Mutating an antibody Fv against a DUF6894 domain-containing protein

Our target is a DUF6894 domain-containing protein from Alphaproteobacteria, with this sequence: MGRFYFHLKSAGVVIPDEEGQDLPSLSVAQCEALSSARELLANAIKAGRSELPESFVIADEEGRVLDTIQLATVRPKSLNK

Our binder is an antibody Fv of 223 residues, and it starts out like this: VH: QVQLQQPGTDLVKPGASVKLSCKASGYDFTDNRMHWVKQRPGQGLEWIGNINPYNGSTNQNEKFKNKATLTVDKSSSTAYMHLSSLTSEDSAVYYCAILQNSSFYWGQGTTLTVSS VL: DIVMTQSQKFMSTSVGDRVSVTCKASQNVYIALAWYQQKPGQSPKALIYSATDRYSGVPDRFTGSGSGTDFTLTISDVQSEDLTEYFCEQHESTPVTFGGGTKLEIK

A model of the two together, with the target as the first chain:
């Protein structure tokens, strides 16, 4: 169990997650980030948007970057059938 | 697109020190911790530690805390690992790597040979 | 430290066969497990992330399965270029630890 922070990078700006979320492990945090990234990409495709958010940064309470999920490499779940 | 450039080889004498480099490109250098991994034939892969390029904070494997010192130079997007008091046990391939999309992306590795 | 065990150091197989490489973690690593292929003289190449997800560009014949402590990389329809070394890695907790590797050889 730990507190994880999911910062969003978009258009060169960091939108910090100030609250965080208590999750049992890094692997659960990675699943949450991937799910959120896939949903954001799917919504952007449906809306015909030309600009996508760049990445989710997973950090711990001490601000250590644990993983970065690049949205450009994430395939939407709805496209996977 | 992501590139982690490492010198291919280095030959050093026992007792010396060496500073291995890893130049990053194709991503924002401060987004990912830089990891270092040692690979010896027959010994497999050993994680040495990582460094957060944004603030310089480190996590190190206890086995290596008196052997390896990790630093970064943000202006050149380069991570460094200093190895001290070299012995033949330090002869290995040393990789830098970043955790991205839930797996490591690896540099090409530097083969360090410690020999008389 | 979480010990990652690949019980078979060598496995013999033939082109066209199905082979499974196993990896056991000494503690629950959930899905924070990746599989790598490493050819001689090359850096590791990621095949599978999050225990089961295939990287783009990795052939469909590579399948990851398992969660928690028991993990399997299955190669269906083995090709000659697949006759090399495979290892698992956990990043659930530090230190990051690796399996000892399994080398696939021609039968």
């Amino acid at each position: 169990m730990g507190r994880f922070y999911f910062h969003l990078k978009s258009a060169g700006v960091v939108i910090p997650d100030e609250e965080g979320q208590d999750l049992p492990s890094l692997s659960v945090a990675q699943c949450e980030a991937l799910s959120s990234a896939r949903e954001l990409l799917a919504n952007a495709i449906k809306a015909g948007r030309s600009e996508l958010p760049e990445s989710f940064v997973i950090a711990d309470e001490e601000g250590r970057v644990l993983d970065t999920i690049q949205l450009a490499t994430v395939r939407p779940k709805s496209l996977n059938k | 697109q992501v590139q982690l450039q490492q010198p291919g080889t280095d030959l050093v004498k026992p007792g010396a020190s060496v500073k291995l480099s890893c130049k990053a490109s194709g991503y924002d250098f401060t987004d990912n911790r830089m990891h270092w991994v040692k690979q010896r034939p027959g010994q497999g892969l050993e994680w040495i530690g990582n460094i957060n390029p944004y603030n310089g904070s480190t996590n190190q494997n206890e086995k290596f805390k008196n052997k390896a010192t990790l630093t970064v130079d943000k202006s050149s997007s380069t991570a460094y690992m200093h190895l001290s008091s070299l012995t033949s046990e330090d002869s290995a391939v040393y990789y830098c790597a970043i955790l991205q999309n839930s797996s490591f992306y690896w540099g090409q590795g530097t083969t360090l040979t410690v020999s008389s | 430290d979480i010990v990652m065990t690949q019980s078979q150091k060598f496995m013999s197989t033939s082109v066209g066969d199905r082979v499974s490489v196993t990896c056991k973690a000494s503690q629950n690593v959930y899905i924070a497990l990746a599989w790598y292929q490493q050819k001689p003289g090359q850096s590791p190449k990621a095949l599978i992330y999050s225990a089961t997800d295939r990287y783009s560009g990795v052939p469909d014949r590579f399948t990851g399965s398992g969660s928690g402590t028991d993990f399997t990389l299955t190669i269906s329809d083995v090709q000659s270029e697949d006759l090399t070394e495979y290892f698992c890695e956990q990043h659930e907790s530090t230190p990051v630890t690796f399996g000892g590797g399994t080398k696939l050889e021609i039968k």

The site has two sides. One is built around a target strand, Leu66 to Gln70, with Arg64 and Val65 before it, Thr73 after it and Lys9 nearby. VH covers this side with CDR-H1 and CDR-H3. The other is a helical surface carrying target Ser27, Gln30, Leu34 and Arg38, preceded by Ser25 in a loop, and it mainly faces VL.

Binder residues carry a VH or VL label and are numbered sequentially along each chain. Every structure and binding effect you will meet here is computed, and none is measured. Each round mutates the working design, meaning the best so far, and is judged against it.

Round one is VH p.Ser57Ala + VL p.Glu92Asp, and it gives a large predicted loss. In the starting design, VL Glu92 hydrogen bonds to the backbone of target Ser27, while VH Ser57 only grazes target Arg64. The mutant cannot be placed reliably on the target. Aspartate is one carbon shorter than glutamate and may fall short of that backbone, although either mutation could be responsible.

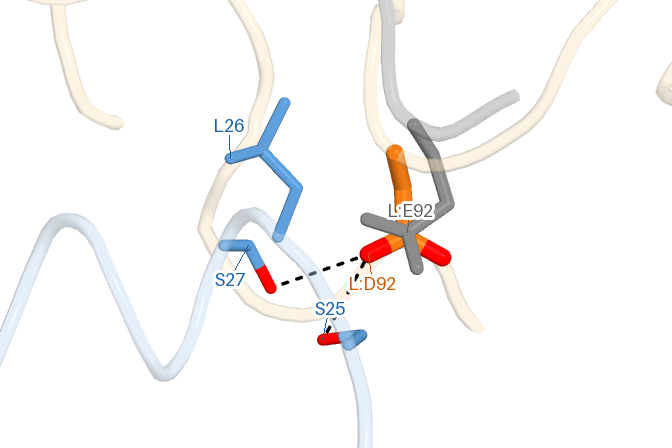
VL p.Glu92Asp is shown with target Ser25, Leu26 and Ser27, the old side chain in gray, the new in orange and the target residues in blue. Dashes in these pictures mark polar contacts in a single prediction; some don't hold up in repeat predictions, and the text doesn't count them.

Round two, VH p.Asp31Glu + VL p.His91Trp, is predicted to impair binding severely. VH Asp31 forms a salt bridge with target Lys9 and uses its backbone to hydrogen bond with target Thr68. Across the site, VL His91 hydrogen bonds to target Gln30. Both replacements are larger, and no convincing complex emerges, so perhaps one or both of these polar contacts leave little spare room.

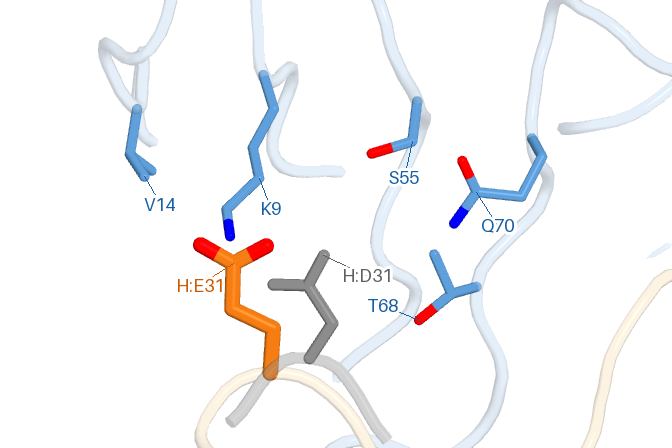
VH p.Asp31Glu is overlaid on the starting pose, near target Lys9, Thr68 and Gln70.

In round three we have VL p.Glu92Leu alone, and computed binding goes down sharply. Leucine's side chain cannot make the hydrogen bond to the backbone of target Ser27, and the Fv has no dependable placement. Together with the aspartate result, this suggests that both reach and polarity matter here.

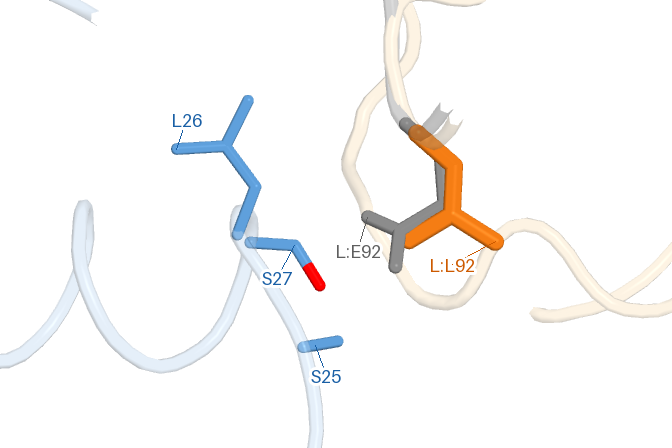
VL p.Glu92Leu is laid onto the starting pose beside target Ser25, Leu26 and Ser27.

Round four brings VH p.Arg33Thr + VL p.Ile31Ala + VL p.Tyr55Lys, for a large predicted gain. VH Arg33 lies against target Arg64 and Val65, putting positive charge next to positive charge. Threonine removes that pairing, keeps contact with Val65 and adds a hydrogen bond to its backbone. VL Ile31 rests on target Cys31, whereas the smaller alanine makes a backbone hydrogen bond to target Ser27. VL position 55 has no lasting contact before or after.

Packing also appears elsewhere: VH Gln100 meets target Thr68, VH Asn101 meets target Gln70, and VL Glu92 meets target Ser25. Relief of charge repulsion is an attractive explanation, but we cannot divide the credit. All three mutations go into the working design.

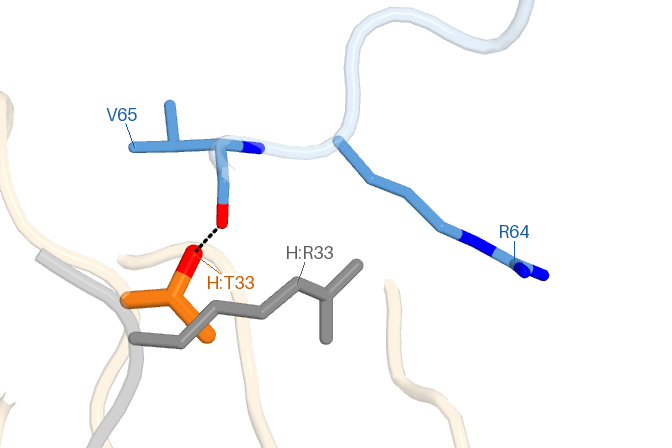
VH p.Arg33Thr is shown with target Arg64 and Val65.

Round five, VH p.Asn32Gln + VL p.Tyr30Ser + VL p.Ser56Asp, yields a much poorer predicted binder. VH Asn32 hydrogen bonds to target Thr68, but the longer glutamine merely leans on it. Thr68 also loses its bond with the VH Asp31 backbone and its packing with VH Gln100. Meanwhile, the VL Tyr30 ring against target Ser25 gives way to a serine that just brushes Ser25 and Ser27, and VL position 56 loses a faint contact with target Arg75. Both sides of the interface seem to loosen.

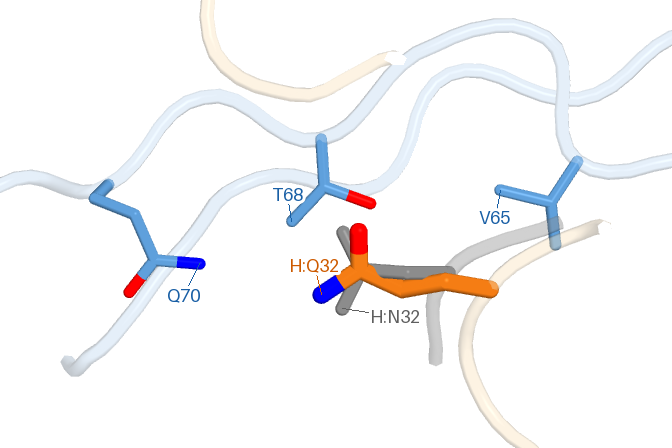
VH p.Asn32Gln appears alongside target Val65, Thr68 and Gln70.

With VH p.Asp28Tyr + VH p.Leu99His, round six is predicted to be strongly deleterious. VH Asp28 has a salt bridge to target Lys9, and VH Leu99, in CDR-H3, sits against target Asp67. Tyrosine removes the charge, and histidine puts a polar ring in place of an aliphatic side chain. Without a trustworthy model of the mutant complex, we cannot say which matters more.

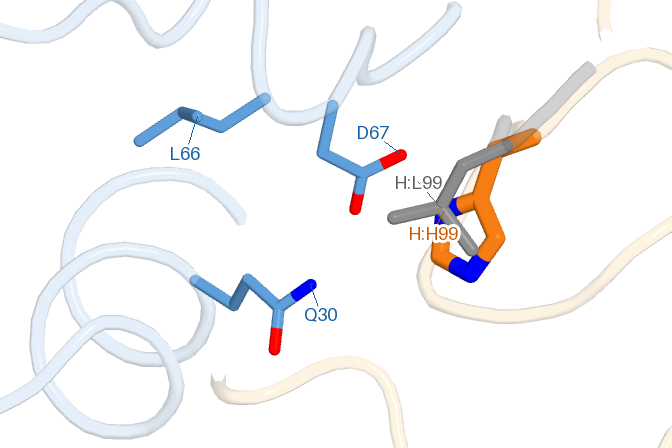
VH p.Leu99His is drawn with target Gln30, Leu66 and Asp67.

Round seven combines VH p.Asp28Glu + VH p.Leu99Tyr + VH p.Asn101Asp, and the predicted loss is large. Look at what VH Asn101 does in the working design. Its backbone hydrogen bonds to target Asp67 and to the backbone of Thr68, while its side chain bonds to the Gln70 backbone and to Thr73. Aspartate has nearly the same shape, but lacks the amide donor and brings negative charge near Asp67. That could explain why no clear pose forms, as could the bulk at VH position 99 or the longer acid facing target Lys9.

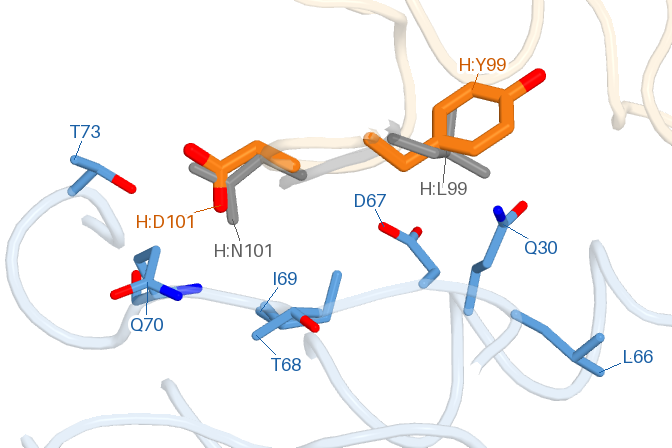
VH p.Asn101Asp + VH p.Leu99Tyr are overlaid on the earlier pose, with target Asp67, Thr68, Gln70 and Thr73 among the residues drawn.

Round eight is VH p.Asn101Tyr + VL p.Tyr30Phe, and computed binding goes down. The Fv now sits differently on the target. VH Tyr101 leaves the strand to lie against target Ser50, with a hydrogen bond between their backbones, and VL position 30 moves from target Ser25 to Thr68 and Gln70. These new contacts apparently do not make up for the old arrangement.

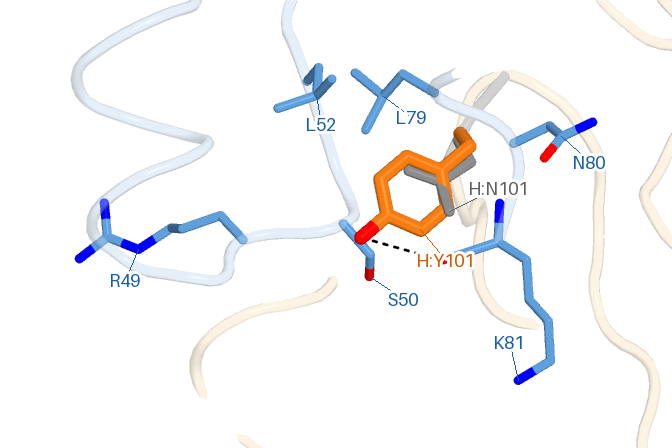
VH p.Asn101Tyr is shown near target Arg49, Ser50 and Leu52, with the earlier binder laid onto the variant's pose.

Round nine takes VH p.Asn101Tyr by itself, which is predicted to impair binding greatly. This time there is no credible pose at all. A bulky ring presumably cannot reproduce the compact amide's bonds to target Gln70 and Thr73, and may displace the CDR-H3 backbone from the strand. Here we can assign the effect to this one position.

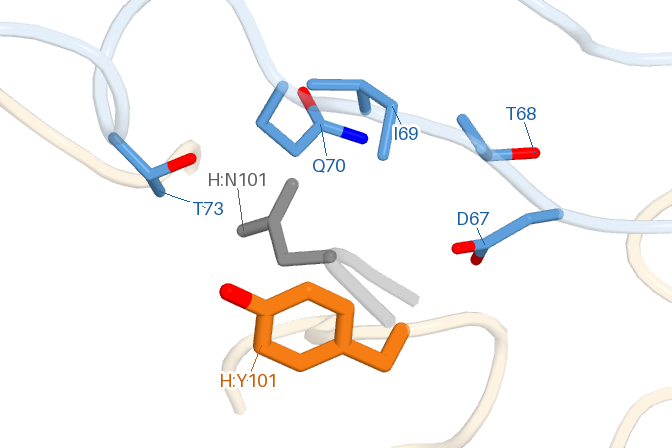
VH p.Asn101Tyr is seen with target Asp67 through Gln70 and Thr73.

In round ten, VH p.Thr33Ser + VH p.Ser102Glu makes a far poorer predicted binder. VH Ser102 hydrogen bonds to target Asp67, so glutamate would put a longer, negative side chain beside an acid. At VH position 33, serine keeps the hydroxyl but drops a methyl group that may help the fit against target Val65. The mutant's placement is too uncertain to check either idea.

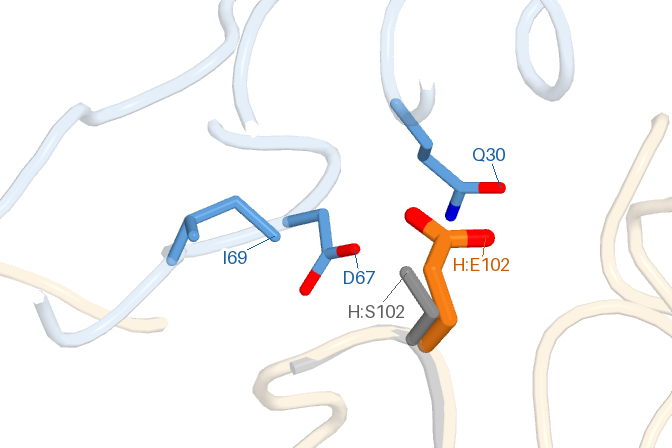
VH p.Ser102Glu is superimposed on the earlier pose beside target Gln30, Asp67 and Ile69.

Round eleven pairs VH p.Thr33Lys + VL p.Tyr30Leu, and computed binding falls steeply. Lysine gives up threonine's bond to the target Val65 backbone and returns positive charge to the neighbourhood of target Arg64. Leucine removes the aromatic ring from target Ser25. No reliable complex results, which fits the repulsion idea from round four without isolating it.

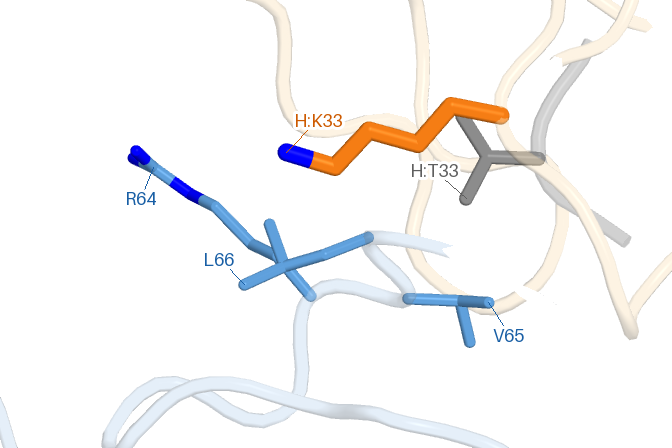
VH p.Thr33Lys is drawn next to target Arg64, Val65 and Leu66.

Round twelve, VL p.Val29Ile + VL p.Pro95Arg, is predicted to improve binding. Neither position holds a steady contact with the target, before or after, and the backbone bond from VH Asp31 to target Thr68 actually disappears. The contacts do not explain this result, though an indirect effect on the shape of CDR-L1 or CDR-L3 is possible. We carry both mutations forward.

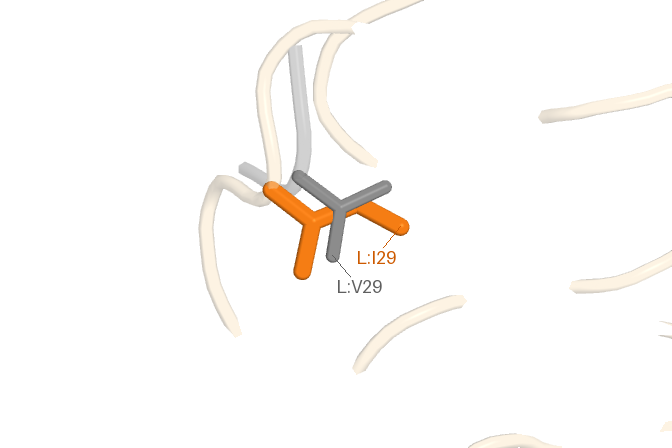
VL p.Val29Ile is shown with no target residue close enough to be drawn.

For round thirteen, VH p.Asp28Asn + VH p.Leu99Thr + VH p.Gln100Asn produces a large predicted loss. VH Leu99 lies against target Asp67, and VH Gln100 against target Thr68 and Gln70. Shortening both may withdraw support from the strand, while VH position 28 loses the charge that pairs with target Lys9. The mutant has no well-defined pose to show us more.

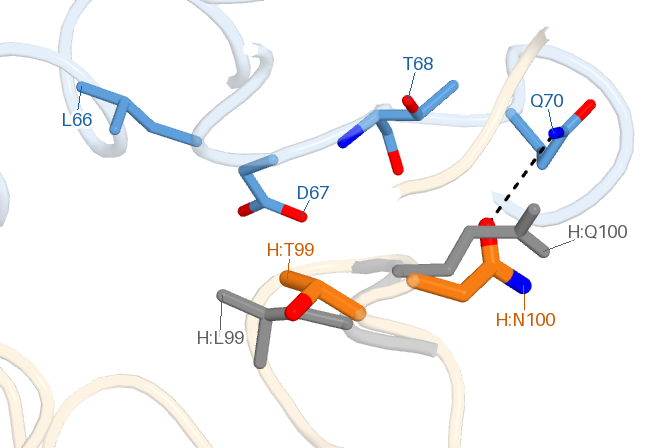
VH p.Leu99Thr + VH p.Gln100Asn appear with target Leu66, Asp67, Thr68 and Gln70.

Round fourteen is VH p.Ser102Ala, and it is predicted to be beneficial. At this point the serine side chain hydrogen bonds to target Gln30 and Asp67. Alanine gives up those bonds and keeps the one from its backbone to Asp67. Around it, VH Gln100 gains a backbone bond to target Asp67 and VH Asp31 recovers its bond to target Thr68, although VH Asn101 loses its packing against target Gln70.

Why might removing a hydroxyl help? A polar group must shed water to enter an interface, and its new bonds do not always repay that cost. Alanine may also let the loop backbone settle better along the strand. It joins the working design.

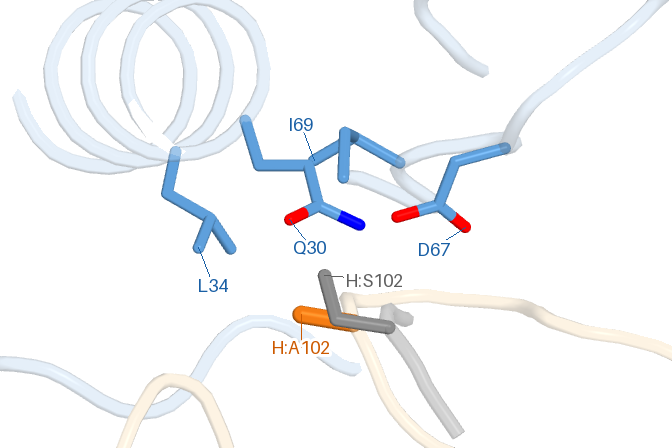
VH p.Ser102Ala is shown among target Gln30, Leu34, Asp67 and Ile69.

Round fifteen, VH p.Gln100Glu + VL p.Ala31Ile + VL p.Thr52Ser, sends computed binding far down. VH Glu100 keeps the backbone bond to target Asp67 and the contact with Gln70, but no longer lies against Thr68. VL Ile31 keeps the backbone bond to target Ser27 and adds packing there, and VL position 52 stays out of steady contact. Such modest shifts hardly explain the size of the effect. An acid near Asp67, or renewed bulk against the helix, may contribute.

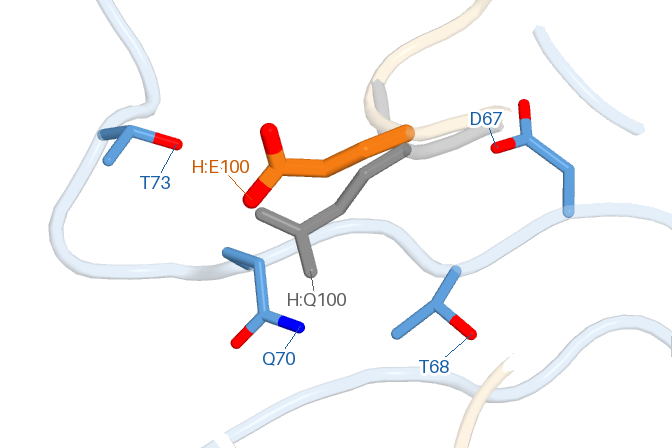
VH p.Gln100Glu is seen beside target Asp67, Thr68, Gln70 and Thr73.

In round sixteen, VH p.Asp28Thr + VL p.Tyr30Trp + VL p.Asp53Ser is predicted to be about neutral. VH position 28 trades its salt bridge with target Lys9 for a hydrogen bond to target Glu54, an acid that now also lies near VH Asp31. Tryptophan covers target Pro24 as well as Ser25, and VL Glu92 gains contact with target Leu26. VL Asp53, paired with target Arg38 at the start, has no persistent contact by now, and neither does serine. Small effects may cancel, and the working design stays as it is.

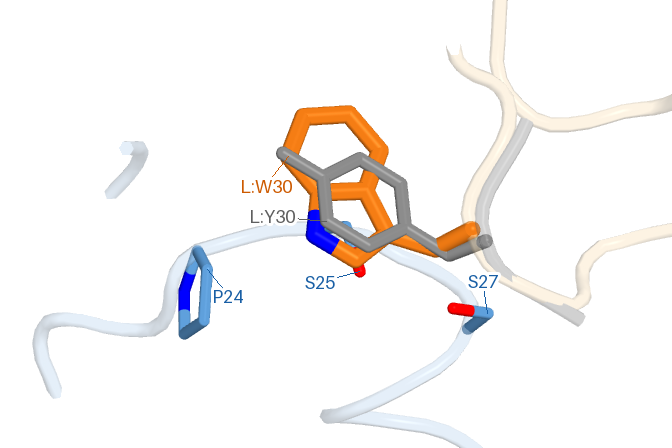
VL p.Tyr30Trp is drawn with target Pro24, Ser25 and Ser27.

Round seventeen makes VL p.Ala32Val, a poorer predicted binder. Alanine only skims target Ser27, while valine presses against Leu26 and Ser27, and VL Asp53 picks up a salt bridge with target Lys77. But neighbouring VL Ala31 loses its backbone bond to Ser27. The branched side chain plausibly nudges CDR-L1 out of position, at a cost greater than the added contacts return.

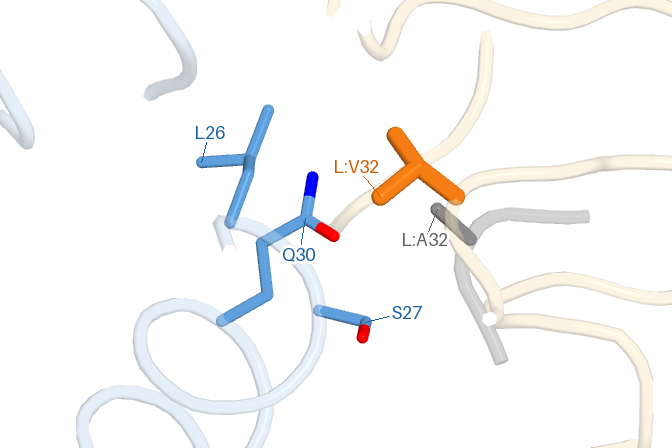
VL p.Ala32Val appears next to target Leu26, Ser27 and Gln30.

Round eighteen is VH p.Asp28Asn, and computed binding is essentially unchanged. The salt bridge to target Lys9 gives way to glancing contacts with Lys9 and Glu54. That bridge therefore seems dispensable, perhaps because VH Asp31 also pairs with Lys9, and suspicion for round thirteen shifts toward its CDR-H3 mutations. We do not carry the asparagine forward.

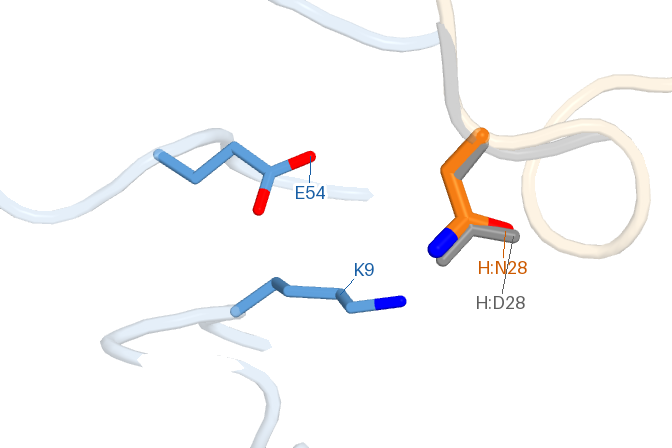
VH p.Asp28Asn is shown with target Lys9 and Glu54.

The best design overall is thus the one from round fourteen, carrying VH p.Arg33Thr + VH p.Ser102Ala + VL p.Val29Ile + VL p.Ile31Ala + VL p.Tyr55Lys + VL p.Pro95Arg. It is a far better predicted binder than the start, and its interface is modelled with confidence. Here is its sequence: VH: QVQLQQPGTDLVKPGASVKLSCKASGYDFTDNTMHWVKQRPGQGLEWIGNINPYNGSTNQNEKFKNKATLTVDKSSSTAYMHLSSLTSEDSAVYYCAILQNASFYWGQGTTLTVSS VL: DIVMTQSQKFMSTSVGDRVSVTCKASQNIYAALAWYQQKPGQSPKALIYSATDRKSGVPDRFTGSGSGTDFTLTISDVQSEDLTEYFCEQHESTRVTFGGGTKLEIK

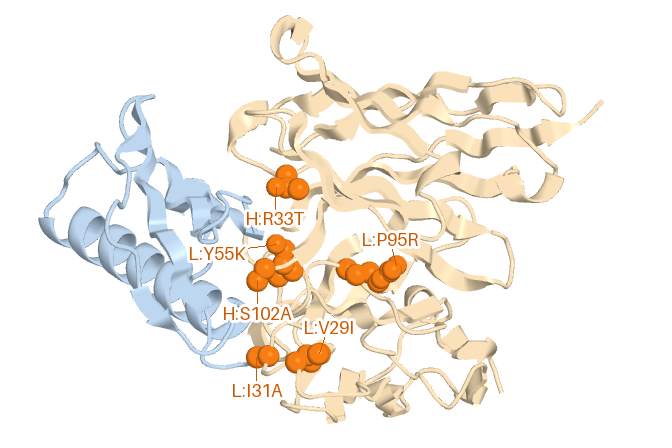
The whole final complex has the target in pale blue, the binder in pale orange and the side chains that differ from the start as orange spheres.

So what does this target want? Above all, the predictions favor a CDR-H3 that hydrogen bonds along target Asp67 to Gln70 and on to Thr73. That means asparagine at VH 101 and a small alanine at VH 102, probably supported by VH Leu99 and VH Gln100. In CDR-H1, they favor keeping the short polar VH Asp31 and VH Asn32 toward target Lys9 and Thr68, with an uncharged threonine at VH 33 by target Val65, though this evidence comes from combined mutations. The charge at VH 28 appears optional.

On the helical side, the predictions favor alanines at VL 31 and 32 near target Ser27, glutamate at VL 92 and, less certainly, an aromatic ring at VL 30 over target Ser25 and histidine at VL 91 toward target Gln30. Framework VL Tyr49 meets target Leu34 and Arg38 in the final model, but is untested. VL Ile29 and VL Arg95 are favored as a pair, without steady contacts of their own.

The predictions argue against positive charge near target Arg64, new acids near target Asp67, and extra bulk where the binder's backbone approaches the strand or the helix. In these models, preserving backbone hydrogen bonds often counts for more than adding another side-chain contact.